# A nanobody against a winged helix-turn-helix domain

The surface this nanobody covers is a patch of helices and loops, mixing greasy and polar side chains, on a winged helix-turn-helix domain-containing protein from uncultured Acetatifactor sp. Nothing here is measured: every structure and outcome is a prediction.

Target: MSCWCVLKRNECSQNVYRMDNVAIHEKEHMVLLDGNPVELKPMEYSLLLMLVRHPNMVFSREQLLQEVWGDRYFGETRTVDNHIAILRKKLNWSEKIVTVHRVGYKLEVR

Starting nanobody: QVQLVETGGGLVQPGGSLRLSCTASGFTFSKYLNTWYRQAPGKQRELVAVIGSIKGIANYTDSVRGRFTISRDNTKNMVYLQMNSLKPEDTAVYYCNVTGSDSWGQGTQVTVSS

A model of the two together, with the target as the first chain:
């Protein structure tokens, strides 16, 4: 739905990602669980978008850190683990966000 | 306005290889996570492969891992998908994009048939 030329200020498209009972209204930066707003901090929201845009793909902690936090982030990969735990709790997605042992995380969509 | 052009598709026998190319105008691929998708008739578009921004870490869906290779040439601003050991199940229109974009090219048809 997004026009590339106005990606950061998308007036010609509006992405709504729907996954089970969660809806993400990208233009409004709003996340709904069963129709109710869920408050996510900026990096929790960015990690969520990364996962929902690439369902069933296992990302290493390093790749998530690089793509979500960016090239200049000097923190530890444990930051990723903490944010995953928060997303699991806030979205009731303990079974949807899967830890793949010694590899990383994926959002599992059937 | 962003324009994406996929080329390199064709008809190939099972076990064969094809190399797809993606060019774009209006942006620099290396600044974004780049993606290949495919869509078979009557099915939803599905993710195939990604290549990360800057460092270019590649990742794949299980159905293509070990057979497909995504790469990026930053000097030419191009993204590629090398497809080896092709199977009839790989038959689809293949599209390239960047994460978050809703602009799509026409795609390139890959047909794997004996």

Numbering runs sequentially along each chain, without an antibody scheme. Each step mutates the template, the best design so far. Mutations are always in the binder, mostly in its recognition loops, CDR1 to CDR3.

## Across the three loops

Is predicted binding better after L to D at position 33 and G to N at position 100? No, it is far worse, and the template stays. In CDR1, L33 rests against target M50, H54 and E67, while G100 in CDR3 only grazes the target. The variant has no reliable pose. Aspartate plausibly removes a greasy contact and repels E67, though neither mutation is tested alone.

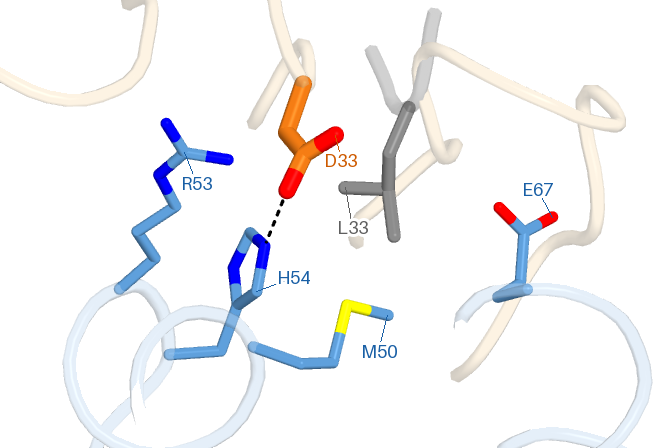
L to D at position 33 near target M50, R53, H54 and E67, with the old side chain gray, the new one orange and target residues blue. Only one of the repeated predictions is pictured each time, with dashes for its possible hydrogen bonds; the description keeps to bonds found in a majority of the models.

Are F to R at position 27, S to A at position 53 and S to R at position 101 an upgrade? No, a large predicted downgrade, with no dependable pose. Binder F27 and S101 have no steady contacts, but S53 in CDR2 hydrogen-bonds to target E67 through both backbone and side chain. Alanine lacks the hydroxyl, which may explain part of the loss.

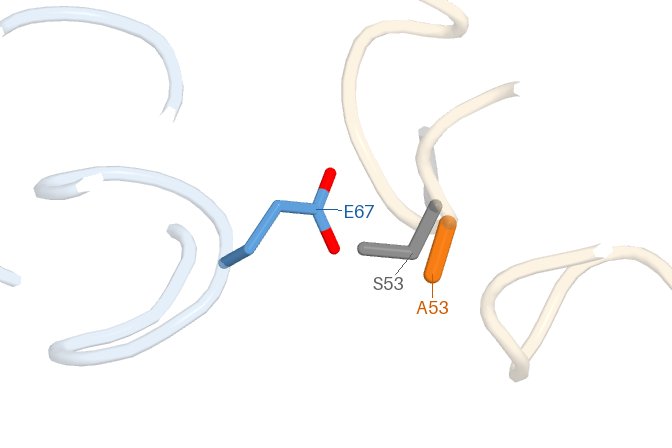
S to A at position 53 beside target E67, with the variant laid onto the template's pose.

How does the design fare with Y to W at position 32 and I to L at position 57? It is predicted to fare worse. Neither residue at 32 engages the target. Binder L57 still lies against target Q63, but the pose shifts and the backbone hydrogen bond from I57 to Q63 disappears, a possible cause.

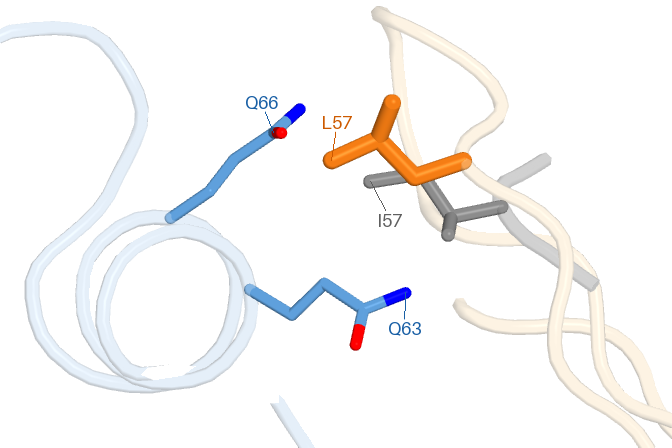
I to L at position 57 near target Q63 and Q66.

Do Y to L at position 32, N to R at position 59 and S to P at position 101 damage the interface? Yes, predicted binding suffers badly, and no pose is convincing. Of the three original residues, only N59 has steady contacts: it touches target M57 and hydrogen-bonds to Q63 and the V58 backbone. Arginine may be too long to reproduce them.

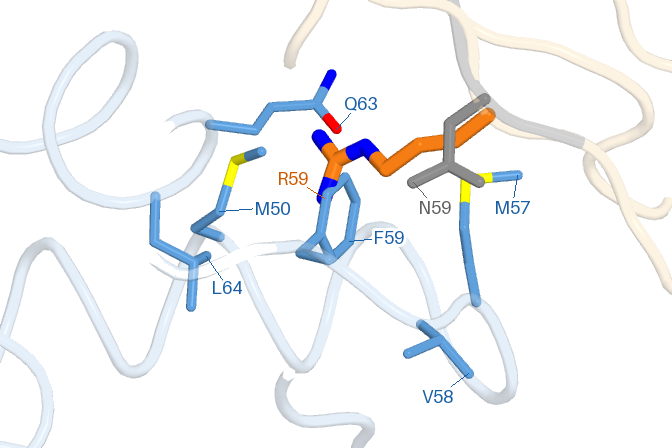
N to R at position 59 near target M57, V58, F59 and Q63, with the variant laid onto the template's pose.

Are I to P at position 54 and D to K at position 102 good or bad for binding? Bad; predicted binding drops sharply, leaving the pose uncertain. In the template, I54 touches target D71 and D102 touches target M1. Proline could distort CDR2, and lysine reverses a charge, so either might be responsible.

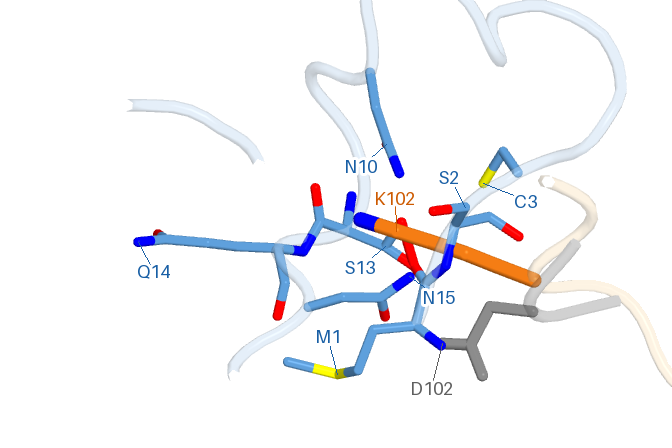
D to K at position 102 near target M1, Q14 and N15, with the variant laid onto the template's pose.

Is binding better after F to M at position 27 and N to L at position 59? No, it is predicted to be far worse, with no trustworthy pose, so the starting design remains the template. Binder F27 has no steady contact. Leucine is close to asparagine in size but cannot form side-chain hydrogen bonds, suggesting that N59's polarity matters.

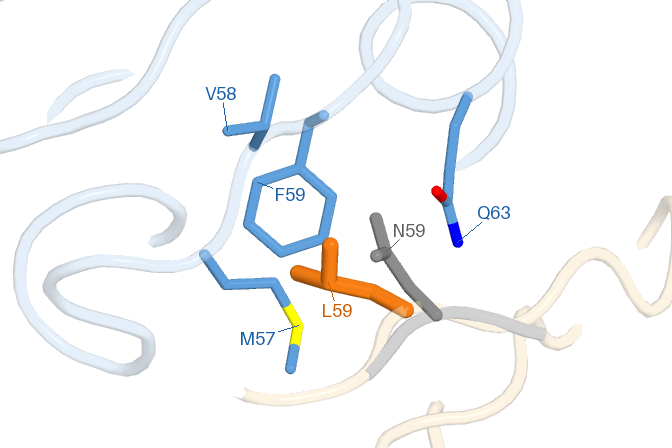
N to L at position 59 near target M57, V58, F59 and Q63, with the variant laid onto the template's pose.

## CDR2 and the flanks of CDR3

Are Y to T at position 32 and G to L at position 52 an upgrade? Yes, a predicted upgrade, and this becomes the template. Where G52 only brushes target Q63 and E67, L52 presses against both and reaches F59. As the pose shifts, binder V50 also meets F59, although I57 loses its hold on Q63. Position 32 still has no steady contact, so leucine filling a gap is the likelier explanation.

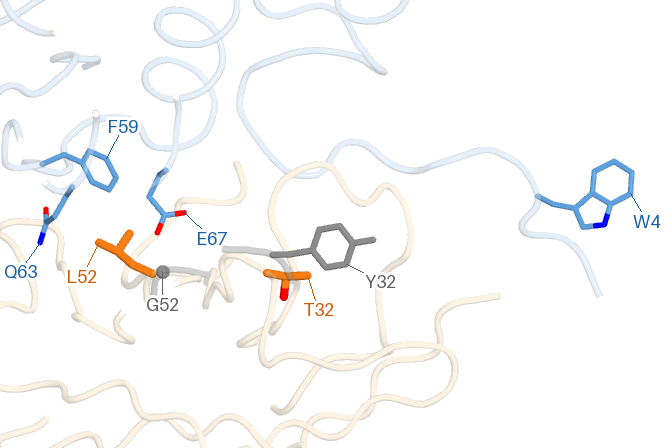
G to L at position 52 and Y to T at position 32, with target W4, F59, Q63 and E67.

How does the variant with N to Y at position 97 and D to N at position 102 fare? Worse, by prediction. Position 97 stays out of steady contact, and 102 skims target N15 before and after. Elsewhere, binder N59 loses its hydrogen bond to Q63 and T99 its packing on H54, so the harm may be indirect.

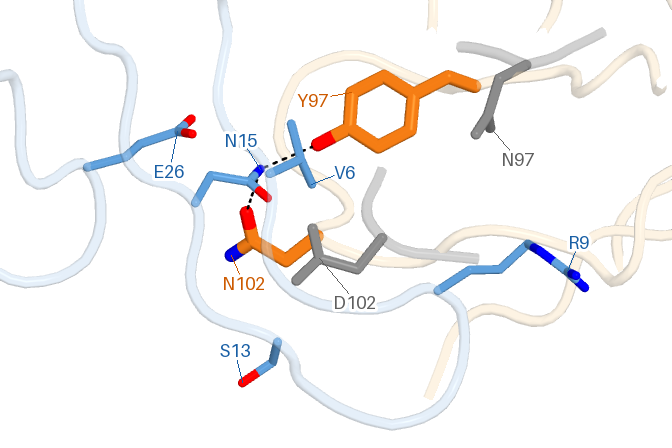
D to N at position 102 and N to Y at position 97, with target V6, S13 and N15.

Do V to D at position 50 and K to H at position 55 damage the interface? Yes, modelled binding suffers greatly, and no clear pose emerges. Binder V50 sits against target M57 and F59, and K55 against Q66. Burying a carboxylate against methionine and phenylalanine is usually costly, though histidine may contribute too.

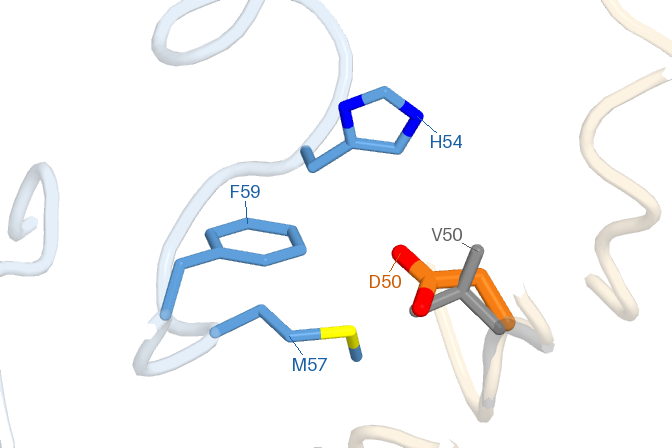
V to D at position 50 near target H54, M57 and F59, with the variant laid onto the template's pose.

Are I to Y at position 57 and D to N at position 102 good or bad for binding? Good; predicted affinity rises, and both carry forward. Binder Y57 only grazes target Q63, as I57 did, but N102 now hydrogen-bonds to N15. The shifted pose brings V50 onto target H54 and I54 onto E67, while L33, V50 and L52 each lose a contact. The same asparagine made no such bond alongside Y97, so its value seems to depend on context.

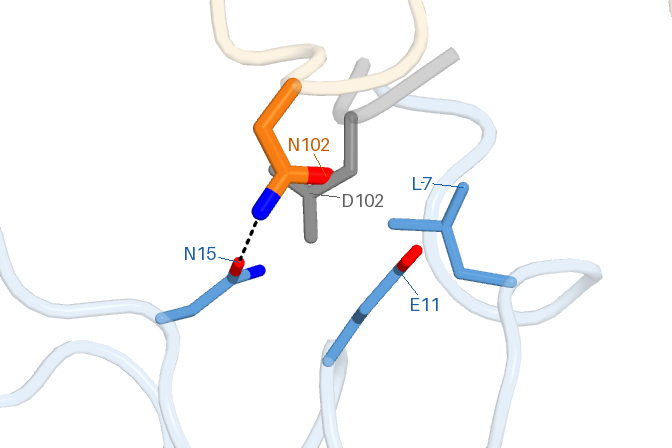
D to N at position 102 near target L7, E11 and N15, with the old binder laid onto the new pose.

## The CDR3 edge and neighboring CDR2

Is binding better after G to H at position 100 and S to G at position 101? No, it is predicted to be worse. Binder G100 skims target Y17 and R53, H100 skims only R53, and 101 makes no steady contact. The pose shifts, adding contacts for L33 and L52 but taking I54 off E67. These changes do not clearly explain the decline.

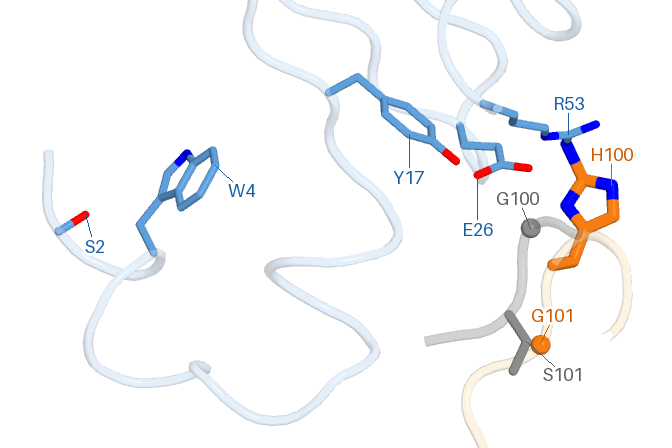
G to H at position 100 and S to G at position 101, with target W4, Y17 and R53.

Are L to M at position 52 and Y to L at position 57 an upgrade? No, a predicted downgrade. Binder M52 keeps target F59 and E67 and adds Q63, which position 57 still only brushes. Other contacts return too, including N59's hydrogen bond to Q63, so the contacts leave this result unexplained.

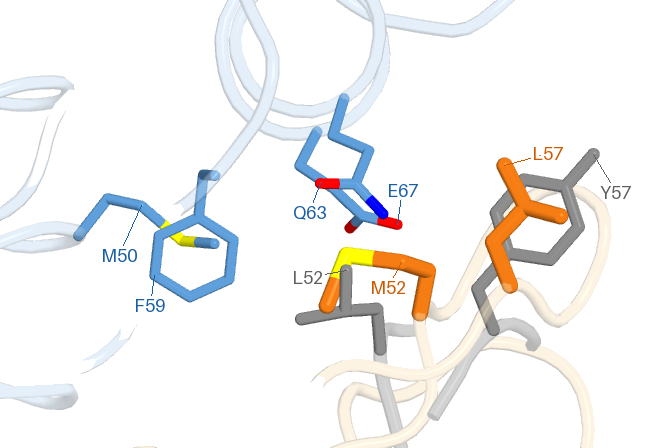
L to M at position 52 and Y to L at position 57, with target M50, F59, Q63 and E67.

How does the design fare with G to W at position 100 and N to W at position 102? It is expected to fare worse. In a shifted pose, binder W100 lies against target Y17, L49 and R53, but W102 gives up the hydrogen bond to N15 and merely grazes W4. The added packing apparently does not repay the disruption.

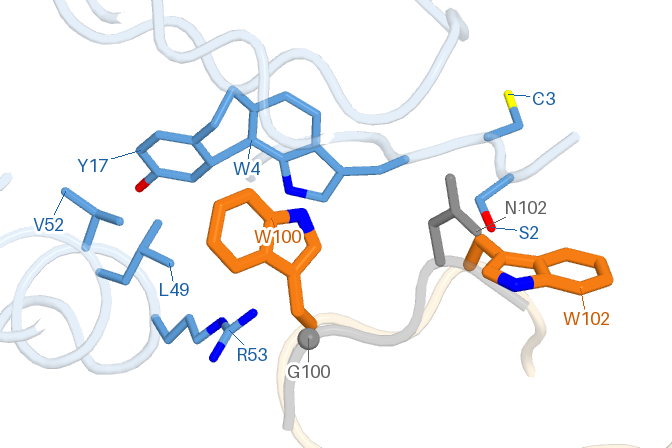
G to W at position 100 and N to W at position 102, with target W4, Y17, L49 and R53.

Do F to L at position 29, T to S at position 99 and G to H at position 100 damage the interface? No, they are predicted to benefit binding, and all three enter the template. Position 29 has no steady contact, and S99 loses T99's contact with target R53. Binder H100 takes over, packing against R53 and H54 and hydrogen-bonding to H54. In the new pose, V50 regains F59, L52 regains Q63, and I54 trades E67 for G70. Histidine made no such bond with T99 and G101 beside it, so its neighbors may decide whether it fits.

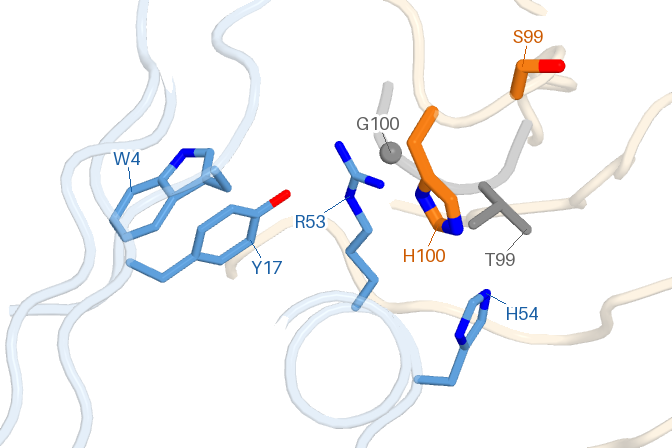
G to H at position 100 and T to S at position 99, with target W4, Y17, R53 and H54.

## CDR2 along the target's M57 to D71 stretch

Are S to T at position 53 and I to G at position 54 good or bad for binding? Neither; predicted binding holds about steady, and the template stays. Binder T53 keeps both hydrogen bonds to target E67 and adds packing. G54 gives up I54's contacts with Q66, G70 and D71, and K55 leaves Q66 as the pose shifts. Either those contacts matter little or the gains offset them.

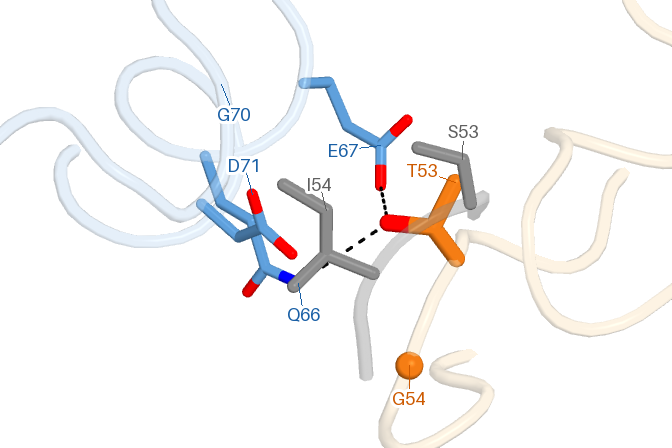
S to T at position 53 and I to G at position 54, with target Q66, E67, G70 and D71.

Is binding better after V to Y at position 50 and L to Y at position 52? No, it is predicted to be far worse, without a credible pose. Binder V50 contacts target H54, M57 and F59, and L52 contacts F59, Q63 and E67. Two large rings probably overfill this shared space.

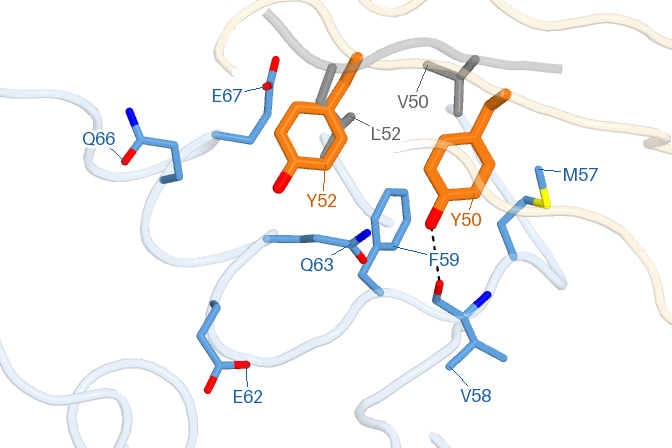
V to Y at position 50 and L to Y at position 52, with target M57, F59, Q63 and E67.

Are I to F at position 54 and K to D at position 55 an upgrade? No, a computed downgrade. Binder F54 keeps target Q66, trades G70 and D71 for E62, and forms a backbone hydrogen bond to E67. D55 leaves Q66 to hydrogen-bond with Q63. The shift separates V50 from M57 and N59 from F59, perhaps sacrificing central packing for gains at the edge.

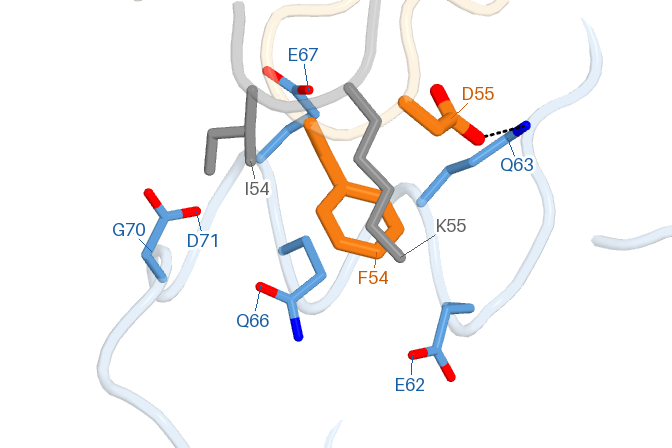
I to F at position 54 and K to D at position 55, with target E62, Q63, Q66, E67 and D71.

How does the variant with L to F at position 52, S to A at position 53 and Y to Q at position 57 fare? Far worse, in the prediction. Binder F52 keeps leucine's partners, but A53 retains only the backbone bond to target E67. Q57 scarcely reaches Q63, against which Y57 now packs, and V50 loses F59 as the pose shifts. Any of these losses could contribute.

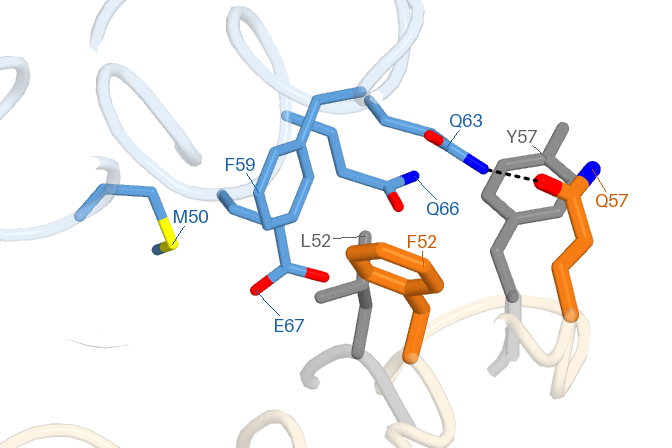
L to F at position 52 and Y to Q at position 57, with target F59, Q63, Q66 and E67.

Do V to I at position 50 and Y to N at position 57 damage the interface? Yes, predicted binding suffers severely. Binder I50 keeps valine's partners, but N57 only brushes target Q63 and Q66. L52 loses F59, although N59 regains its bond to Q63. Losing the ring, crowding from isoleucine, or both may be at fault.

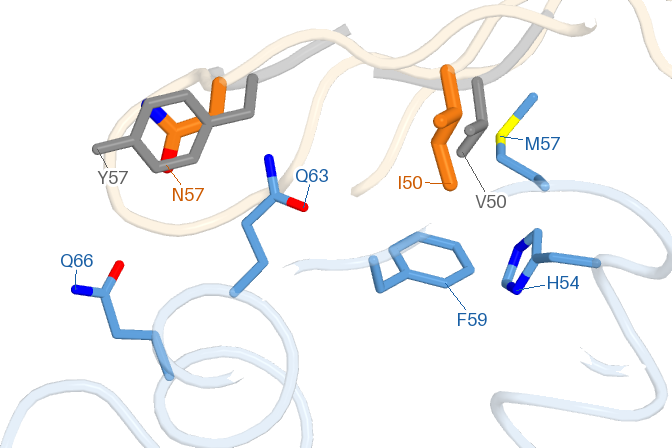
V to I at position 50 and Y to N at position 57, with target H54, M57, F59 and Q63.

## The whole interface

The best design carries L29, T32, L52, Y57, S99, H100 and N102. It is predicted to bind far better than the start, with a confidently modelled interface.

Final nanobody: QVQLVETGGGLVQPGGSLRLSCTASGFTLSKTLNTWYRQAPGKQRELVAVILSIKGYANYTDSVRGRFTISRDNTKNMVYLQMNSLKPEDTAVYYCNVSHSNSWGQGTQVTVSS

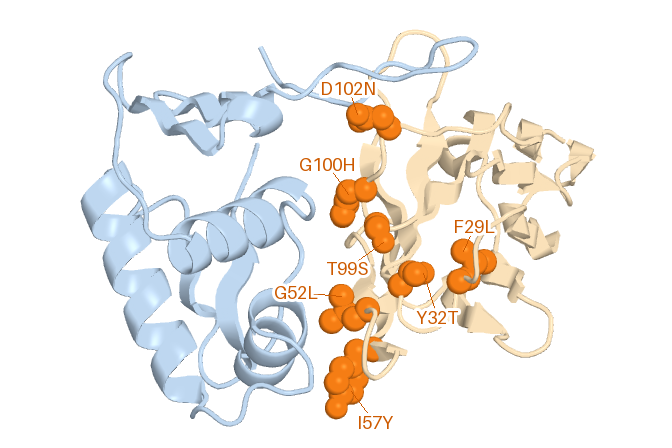
The final complex, with the target pale blue, the binder pale orange and side chains that differ from the start as orange spheres.

The predictions favor modest aliphatic side chains at the center: binder L47, V50 and L52 together cover target H54, M57, F59, Q63 and E67. Around them, they favor L33 against E67, a hydroxyl at 53 bonding to E67, asparagine at 59 for the V58 backbone, and tyrosine at 57 against Q63. Histidine at 100 suits target R53 and H54, though only in the design that also has L29 and S99. Binder I54 and K55 cover the edge around Q66, and their contacts appear more dispensable.

The predictions argue against acids at 33 or 50, aromatic rings at 50 or 52, alanine at 53, and replacing N59 or Y57. Because these mutations all come in combinations, each preference is an inference, and extra contacts alone do not ensure better predicted binding.